User: Which surface does this nanobody cover on its target, a bacterial DUF1273 domain-containing protein?

Target sequence: MSVCTFFGHRDCPSSIKPNLKQALIHLIDAQSVDTFYVGNHGAFDAMVRSTLAELMQDYPHIRCAVVLAYLPTKKLAYPFPSLLPDGIEAAPKRFAISYRNKWMLKQSHFVVTYITHDWGGAAQFASLAKKQKKTVLNLTK

Starting nanobody: QVQLQESGGGLVQAGGSLRLSCAASGSDLSRVSYGWYRQAPGKQREFVAISLITYAGVAGSVKGRFTISRDNAKNTVYLQMNSLEPEDTAVYYCNVVRNRQAYWGQGTQVTVSA

Here is the predicted structure of the unmutated complex.
């Protein structure tokens, strides 16, 4: 039983969605991944949430969650549950996204990314995933 | 049902190269994903490489040394292994994912001597 999380740049093109879907199917079927944690910012995260919602129809056993950095101020309309990482309420609000990303990475065995350059938060956490010897699949063209 | 046959393993000296092949037989293999995995004695099986339709990637520990490619006309995936190290010694398995099921080959032994 394994966990997958996601980090990607906000400029992710929609054309990668078929590769994203095929990669997630491979992780479910070949690597027994049953848990997915995804964020709520940017085009890559939105594509992942949409793709996971499609896959849940075919794989009713998988568990998906949107991992939040902040308490929501309005009702969320995601296709699956949201959660806040343990202890995030005590983190300074300036560092809440980094705390959330560290929590997601700590849970994961596999990391699926869309990283085309080495700056920015997504690239930083993709690099950290490699240093922690997680299995990283980067879906660039 | 899909059947897989790995080939190309063997004994090689450190710094050498090997090319593994995995031939898949069965119907409707044009849009499947392939994977390469390896297992050393006493260790858990680990990811080595993946080939999707338009994407391929390798594990960080073999980046720059190993390359995955596929030939859809032959339903075959290849693992080119360069600059081999004794730590690459393992049984190498290919797999195919199709129709919500993973199919695995029997494996091919790769042994890298100092």

Expert: It covers a helix carrying the target's Asn19, Gln22, His26 and Ala30, flanked by a strand around Leu137 and a patch at Asp58 and Tyr59. Numbering is sequential along each chain, not an antibody scheme. Both the structures and the effects on binding are computed, and neither has been tested experimentally.

User: The first trial changes binder Val32 to Asn. What happens?

Expert: Val32, in CDR1, only grazes target Gln22. The substitution is predicted to be strongly advantageous and enters the baseline, the best design so far. Asn32 also just grazes Gln22. Binder Lys63 no longer sits near the like-charged target Lys130, which may help, but the local contacts do not explain the gain.

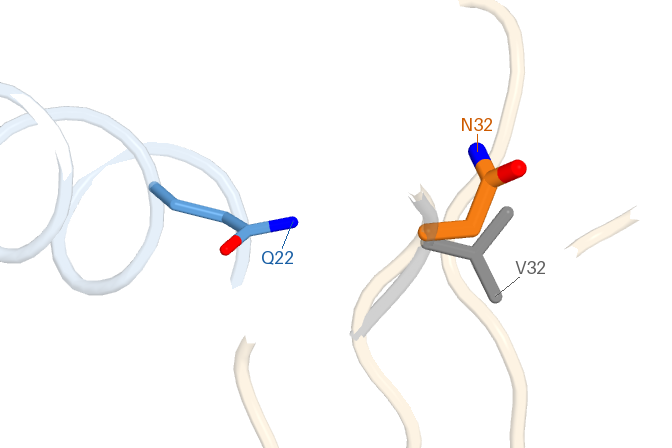
Binder Val32 to Asn beside target Gln22, with the old side chain gray, the new one orange and the target blue. Only one of the repeated predictions is pictured each time, with dashes for its possible hydrogen bonds; the text goes by what most predictions agree on, which may be fewer bonds.

User: What about binder Ser33 to Thr?

Expert: Ser33 rests against target Gln22 and His26 and hydrogen bonds to His26. Threonine is predicted to destabilize the complex, so serine stays. Only the His26 packing survives, and binder Arg31 loses its backbone hydrogen bond to Gln22. The extra methyl group probably disturbs a close fit.

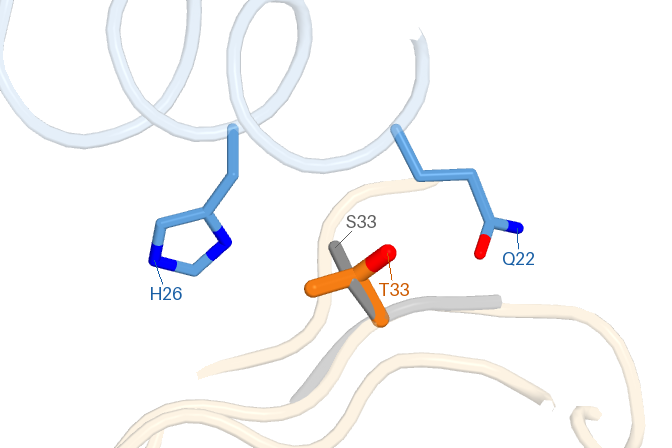
Binder Ser33 to Thr, with target Gln22 and His26.

User: And binder Tyr34 to Ile?

Expert: Tyr34 has marginal contact with target His26. This substitution is predicted to be severely damaging and is dropped. Ile34 is equally peripheral, but binder Arg31 loses its bond to target Gln22, and the two lysines are close again. The effect may be indirect, through the shape of CDR1.

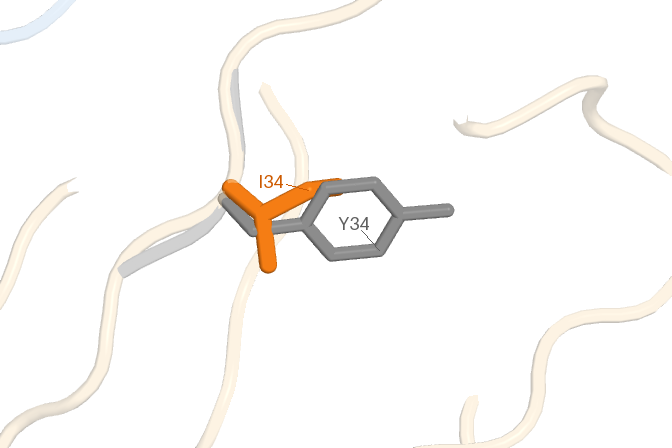
Binder Tyr34 to Ile, with no target residue near enough to draw.

User: How does binder Ala102 to Val fare?

Expert: Ala102, in CDR3, lies against target Ala30. Valine is predicted to destabilize the complex greatly, so alanine remains. Val102 reaches target Asp29 as well, but binder Trp104 loses contact with Ala30 and the lysines draw together. Added bulk here may displace its neighbors.

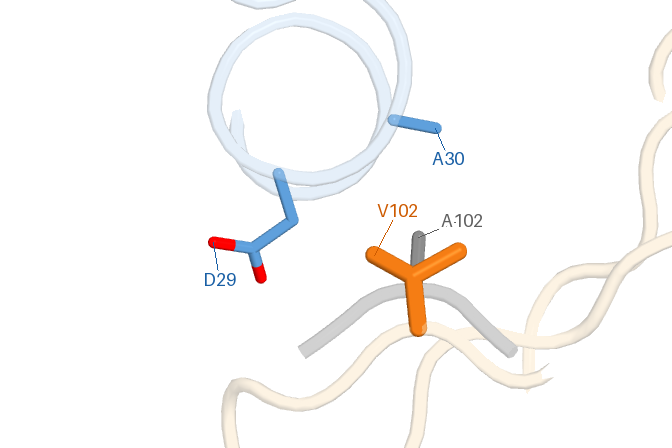
Binder Ala102 to Val, with target Asp29 and Ala30.

User: What if binder Ser33 goes to Asp?

Expert: This replaces the hydroxyl bonded to target His26. It is predicted to be highly damaging, and the baseline stands. The nanobody cannot be placed reliably, so new contacts are unknown. A larger, charged group may be hard to bury against the helix.

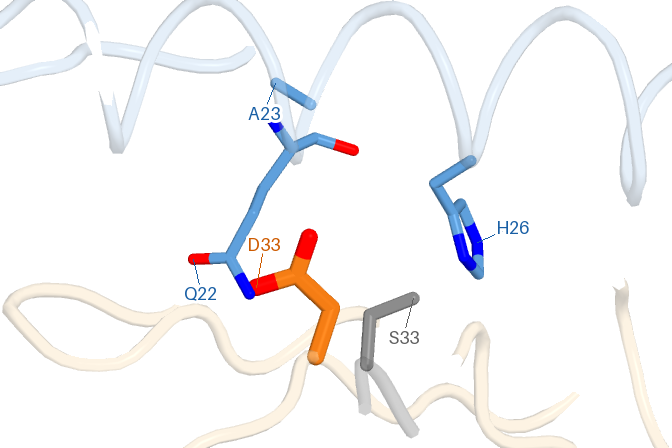
Binder Ser33 to Asp, with target Gln22, Ala23 and His26.

User: Suppose the binder takes Asn32 to Leu, Leu52 to Gln, Thr54 to Phe and Val97 to Ser together?

Expert: Asn32 skims target Gln22, while Leu52 covers target Asn19, Gln22 and Ala23. Thr54 hydrogen bonds to Asn19, and Val97 meets target His26 and Asp29. The set is predicted to destabilize the complex sharply and is discarded. No dependable arrangement emerges. Losing two nonpolar contacts and a hydroxyl could contribute, but no substitution can be singled out.

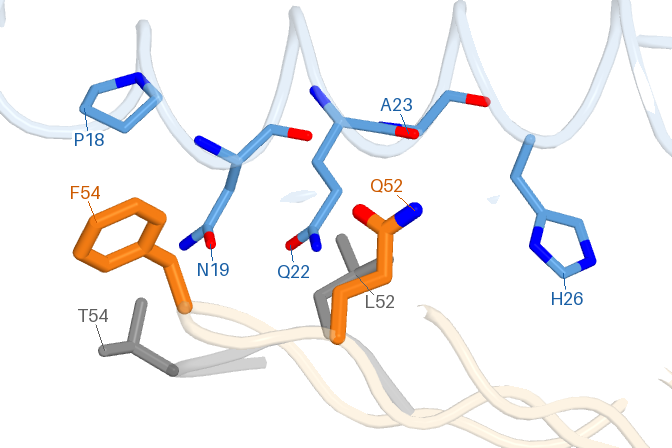
Binder Leu52 to Gln and Thr54 to Phe, overlaid on the earlier pose, with target Pro18, Asn19, Gln22, Ala23 and His26.

User: What does binder Leu29 to Ile do?

Expert: Leu29 has no consistent contact with the target. Isoleucine is predicted to be damaging, so leucine is kept. Ile29 finds no partner either, while binder Arg100 loses a hydrogen bond to the backbone of target Asp58. Altered packing within the nanobody might shift its loops.

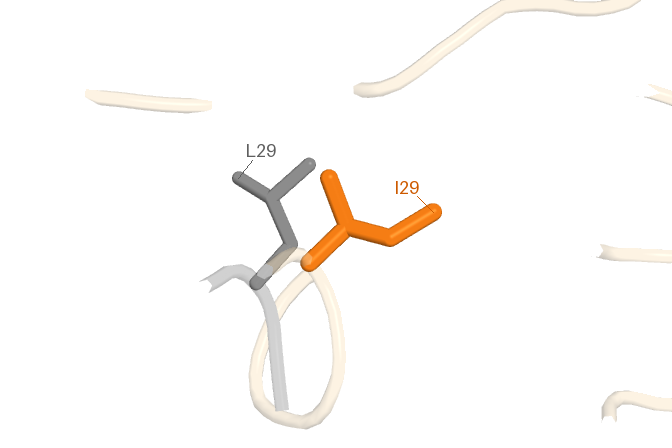
Binder Leu29 to Ile, with no target residue within drawing range.

User: How about binder Asn32 to Arg, Gly35 to Ser, Ile53 to Val and Arg100 to Phe?

Expert: Asn32 and Gly35 lightly brush target Gln22 and His26, respectively. Ile53 holds Gln22 through packing and a backbone hydrogen bond. Arg100 bonds to the target's Asp58 backbone and leans on its Tyr59. Together the substitutions are predicted to be very damaging, and none is retained. The modeled placement is too uncertain to show which is responsible.

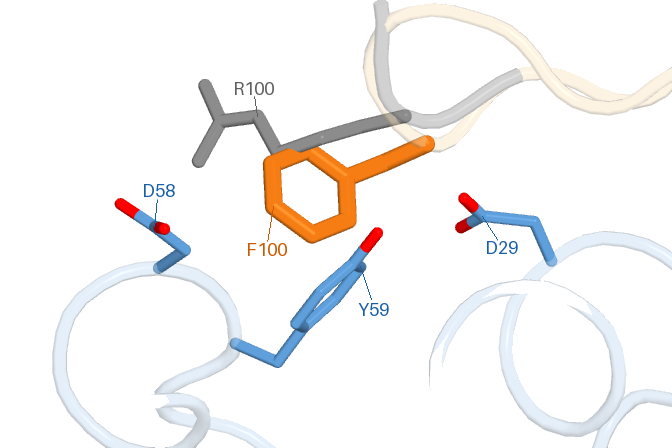
Binder Arg100 to Phe, overlaid on the earlier pose, with target Asp29, Asp58 and Tyr59.

User: And binder Tyr55 to Ile?

Expert: Tyr55, in CDR2, contacts target Asn19, Asn138 and Leu139, and hydrogen bonds to the Asn138 backbone. Isoleucine is predicted to stabilize the complex and joins the baseline. It keeps Asn19 and Leu139 but gives up Asn138. Binder Thr54 adds a backbone bond to Asn19, and binder Ile50 replaces Phe47 against target Leu137. The smaller side chain may let CDR2 settle better. The two lysines are close again, so their proximity alone does not decide outcomes.

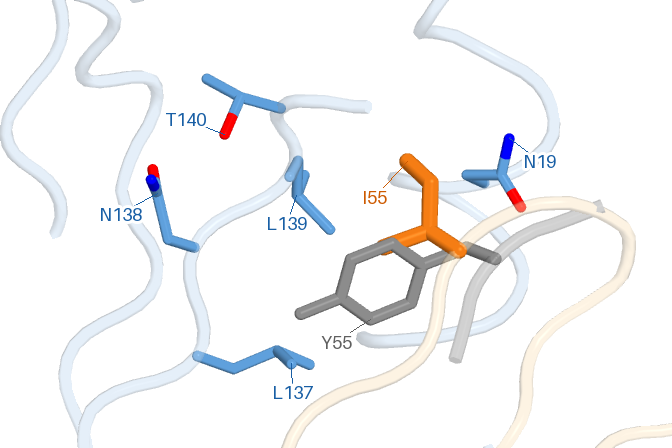
Binder Tyr55 to Ile, with target Asn19, Leu137, Asn138, Leu139 and Thr140.

User: What follows from binder Ile53 to Glu?

Expert: Ile53 now makes backbone hydrogen bonds to target Asn19 and Gln22 and presses against Gln22. The substitution is predicted to be damaging, leaving the baseline unchanged. Glu53 retains only the bond to Gln22, and binder Thr54 loses its backbone bond to Asn19. In this setting, glutamate seems to loosen the loop's hold.

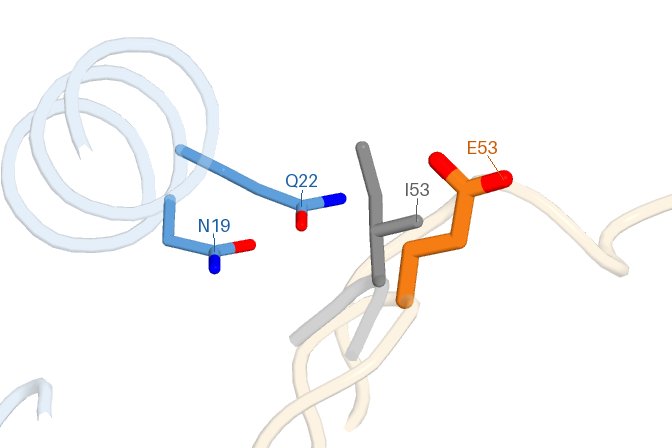
Binder Ile53 to Glu, with target Asn19 and Gln22.

User: And binder Ala56 to Glu?

Expert: Ala56 makes no lasting target contact. Glutamate is predicted to destabilize the complex markedly and is not adopted in this trial. It forms no regular contact either, so the interface offers no clear explanation.

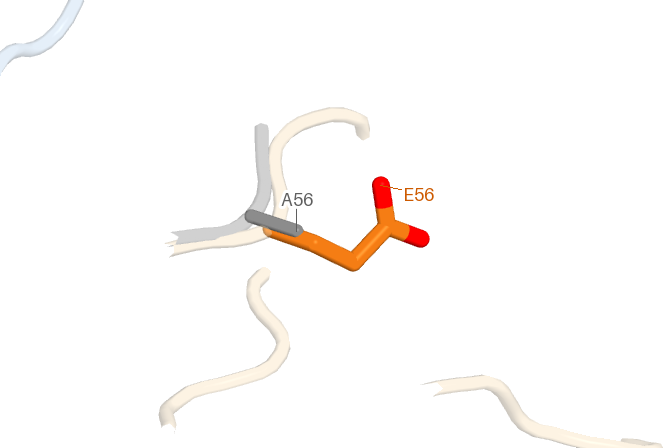
Binder Ala56 to Glu, with no target residue close enough to show.

User: What about binder Ser33 to Leu?

Expert: Ser33 still sits against target Gln22 and His26, bonded to the latter. Leucine is predicted to be severely damaging, so serine stays. No trustworthy binding geometry results. Taken with threonine and aspartate, this suggests little room for anything larger than serine.

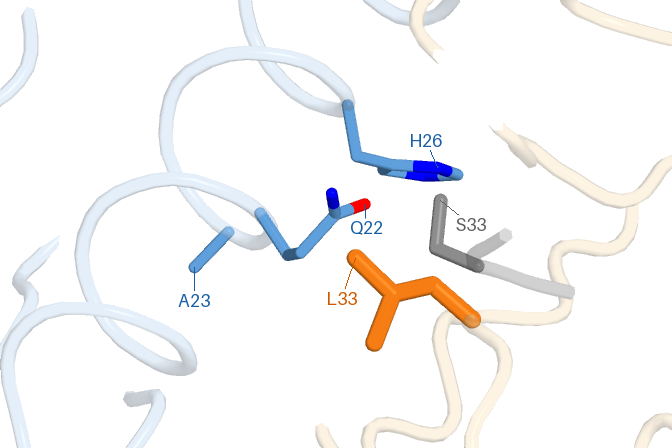
Binder Ser33 to Leu, with target Gln22, Ala23 and His26.

User: Another trial combines binder Ser33 to Gly, Ile50 to Met, Thr54 to Ile and Val97 to Ile. How does it fare?

Expert: Ser33, Ile50 and Val97 surround target His26, also touching the target's Gln22, Leu137 and Asp29, respectively. Thr54 bonds to target Asn19. The combination is predicted to destabilize the complex heavily and is set aside. Its position on the target is unresolved. Reshaping so much around His26 may spoil the fit, though the individual effects cannot be separated.

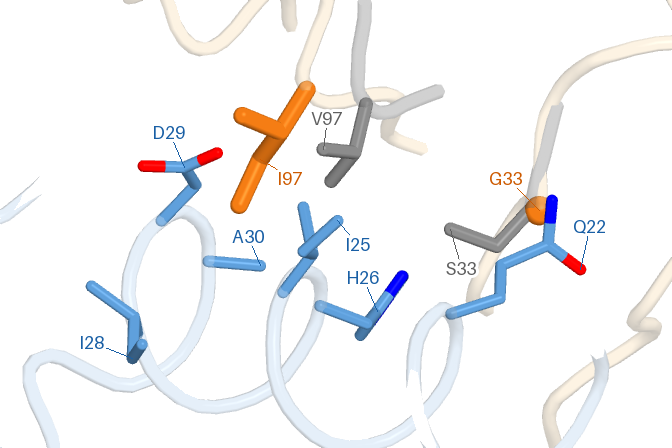
Binder Val97 to Ile and Ser33 to Gly, overlaid on the earlier pose, with target Gln22, Ile25, His26, Ile28, Asp29 and Ala30.

User: What happens with binder Tyr34 to Met?

Expert: Tyr34 scarcely reaches target His26. Methionine is predicted to be advantageous and is carried forward. It has no persistent target contact, so the cause may be internal: a flexible, unbranched chain might fit the nanobody better than tyrosine's ring or isoleucine's branch.

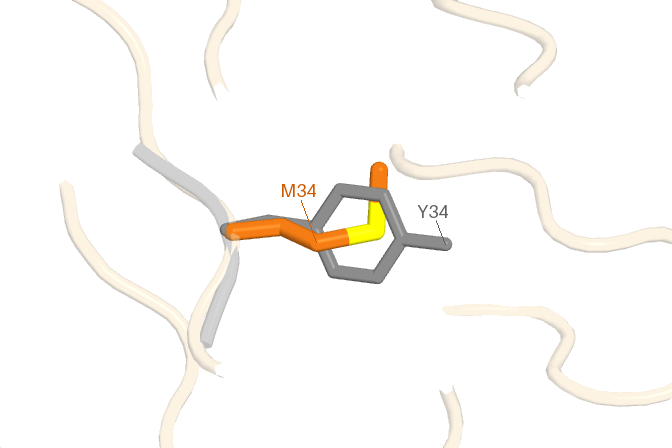
Binder Tyr34 to Met, with no target residue near enough to draw.

User: And binder Ile53 to Glu, Ala56 to Glu, Gly57 to Thr and Val58 to Tyr together?

Expert: Ile53 lies against target Pro18 and Gln22, with backbone bonds to Asn19 and Gln22. Ala56 lacks a regular partner, while Gly57 and Val58 just reach target Leu137 and Val136, respectively. This set is predicted to stabilize the complex and becomes the baseline.

Glu53 keeps Pro18 and the backbone bonds, Glu56 grazes target Thr140, and Tyr58 grazes Val136. Thr57 nestles against Leu137 and bonds to the target's Asn138 backbone. Binder Tyr37 gains packing with target His26 as binder Ser33 lets go of it, and binder Phe47 takes Leu137 back from Ile50. Both glutamates were unfavorable singly on an earlier baseline, so context appears to matter. Thr57's contacts may compensate, but no variant isolates them.

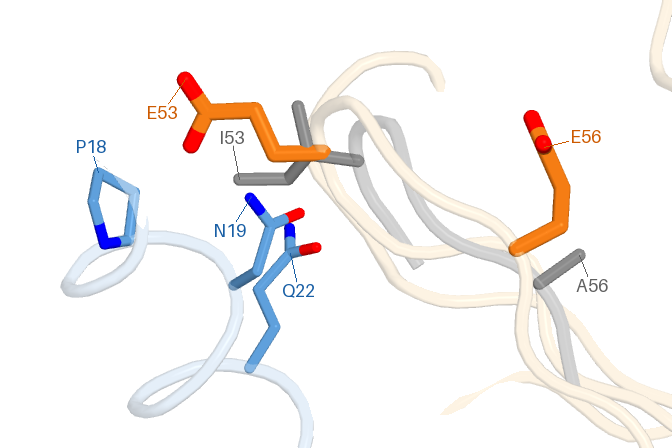
Binder Ile53 to Glu and Ala56 to Glu, with target Pro18, Asn19 and Gln22.

User: Which design is best overall?

Expert: That one, carrying Asn32, Met34, Glu53, Ile55, Glu56, Thr57 and Tyr58. Relative to the start, these are together predicted to be strongly advantageous, and the interface is modeled with confidence.

Final nanobody: QVQLQESGGGLVQAGGSLRLSCAASGSDLSRNSMGWYRQAPGKQREFVAISLETIETYAGSVKGRFTISRDNAKNTVYLQMNSLEPEDTAVYYCNVVRNRQAYWGQGTQVTVSA

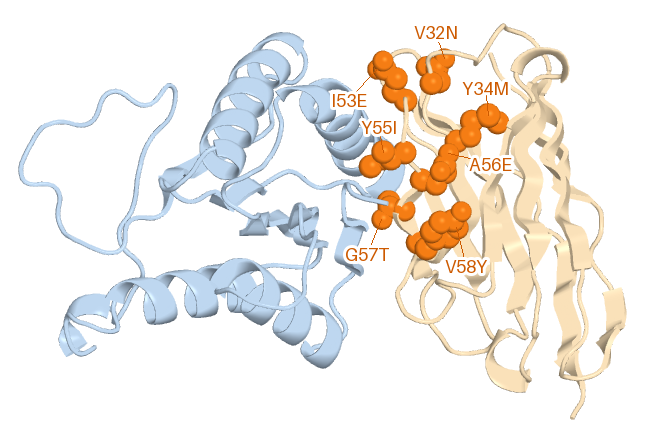
The whole final complex, with the target pale blue, the binder pale orange and side chains that differ from the start as orange spheres.

User: So what does this target want from a binder?

Expert: The predictions favor nonpolar packing along the helix, secured by hydrogen bonds. Binder Ile50, Leu52 and Val97 supply aliphatic surface, and Tyr37 bonds to target His26 and Gln31. The binder backbone at 31 and 53 to 55, with Thr54's hydroxyl, engages target Asn19 and Gln22. On one flank, binder Phe47, a compact Ile55 and Thr57 cover the target's Leu137 to Leu139 stretch. On the other, positively charged binder Arg100 forms a salt bridge with target Asp58.

They also favor binder Leu29, Asn32 and Met34, despite little direct contact. They disfavor added bulk at binder positions 33 and 102, isoleucine at 29 or 34, and a lone glutamate at 53 or 56, which is accommodated only within the combined CDR2 change.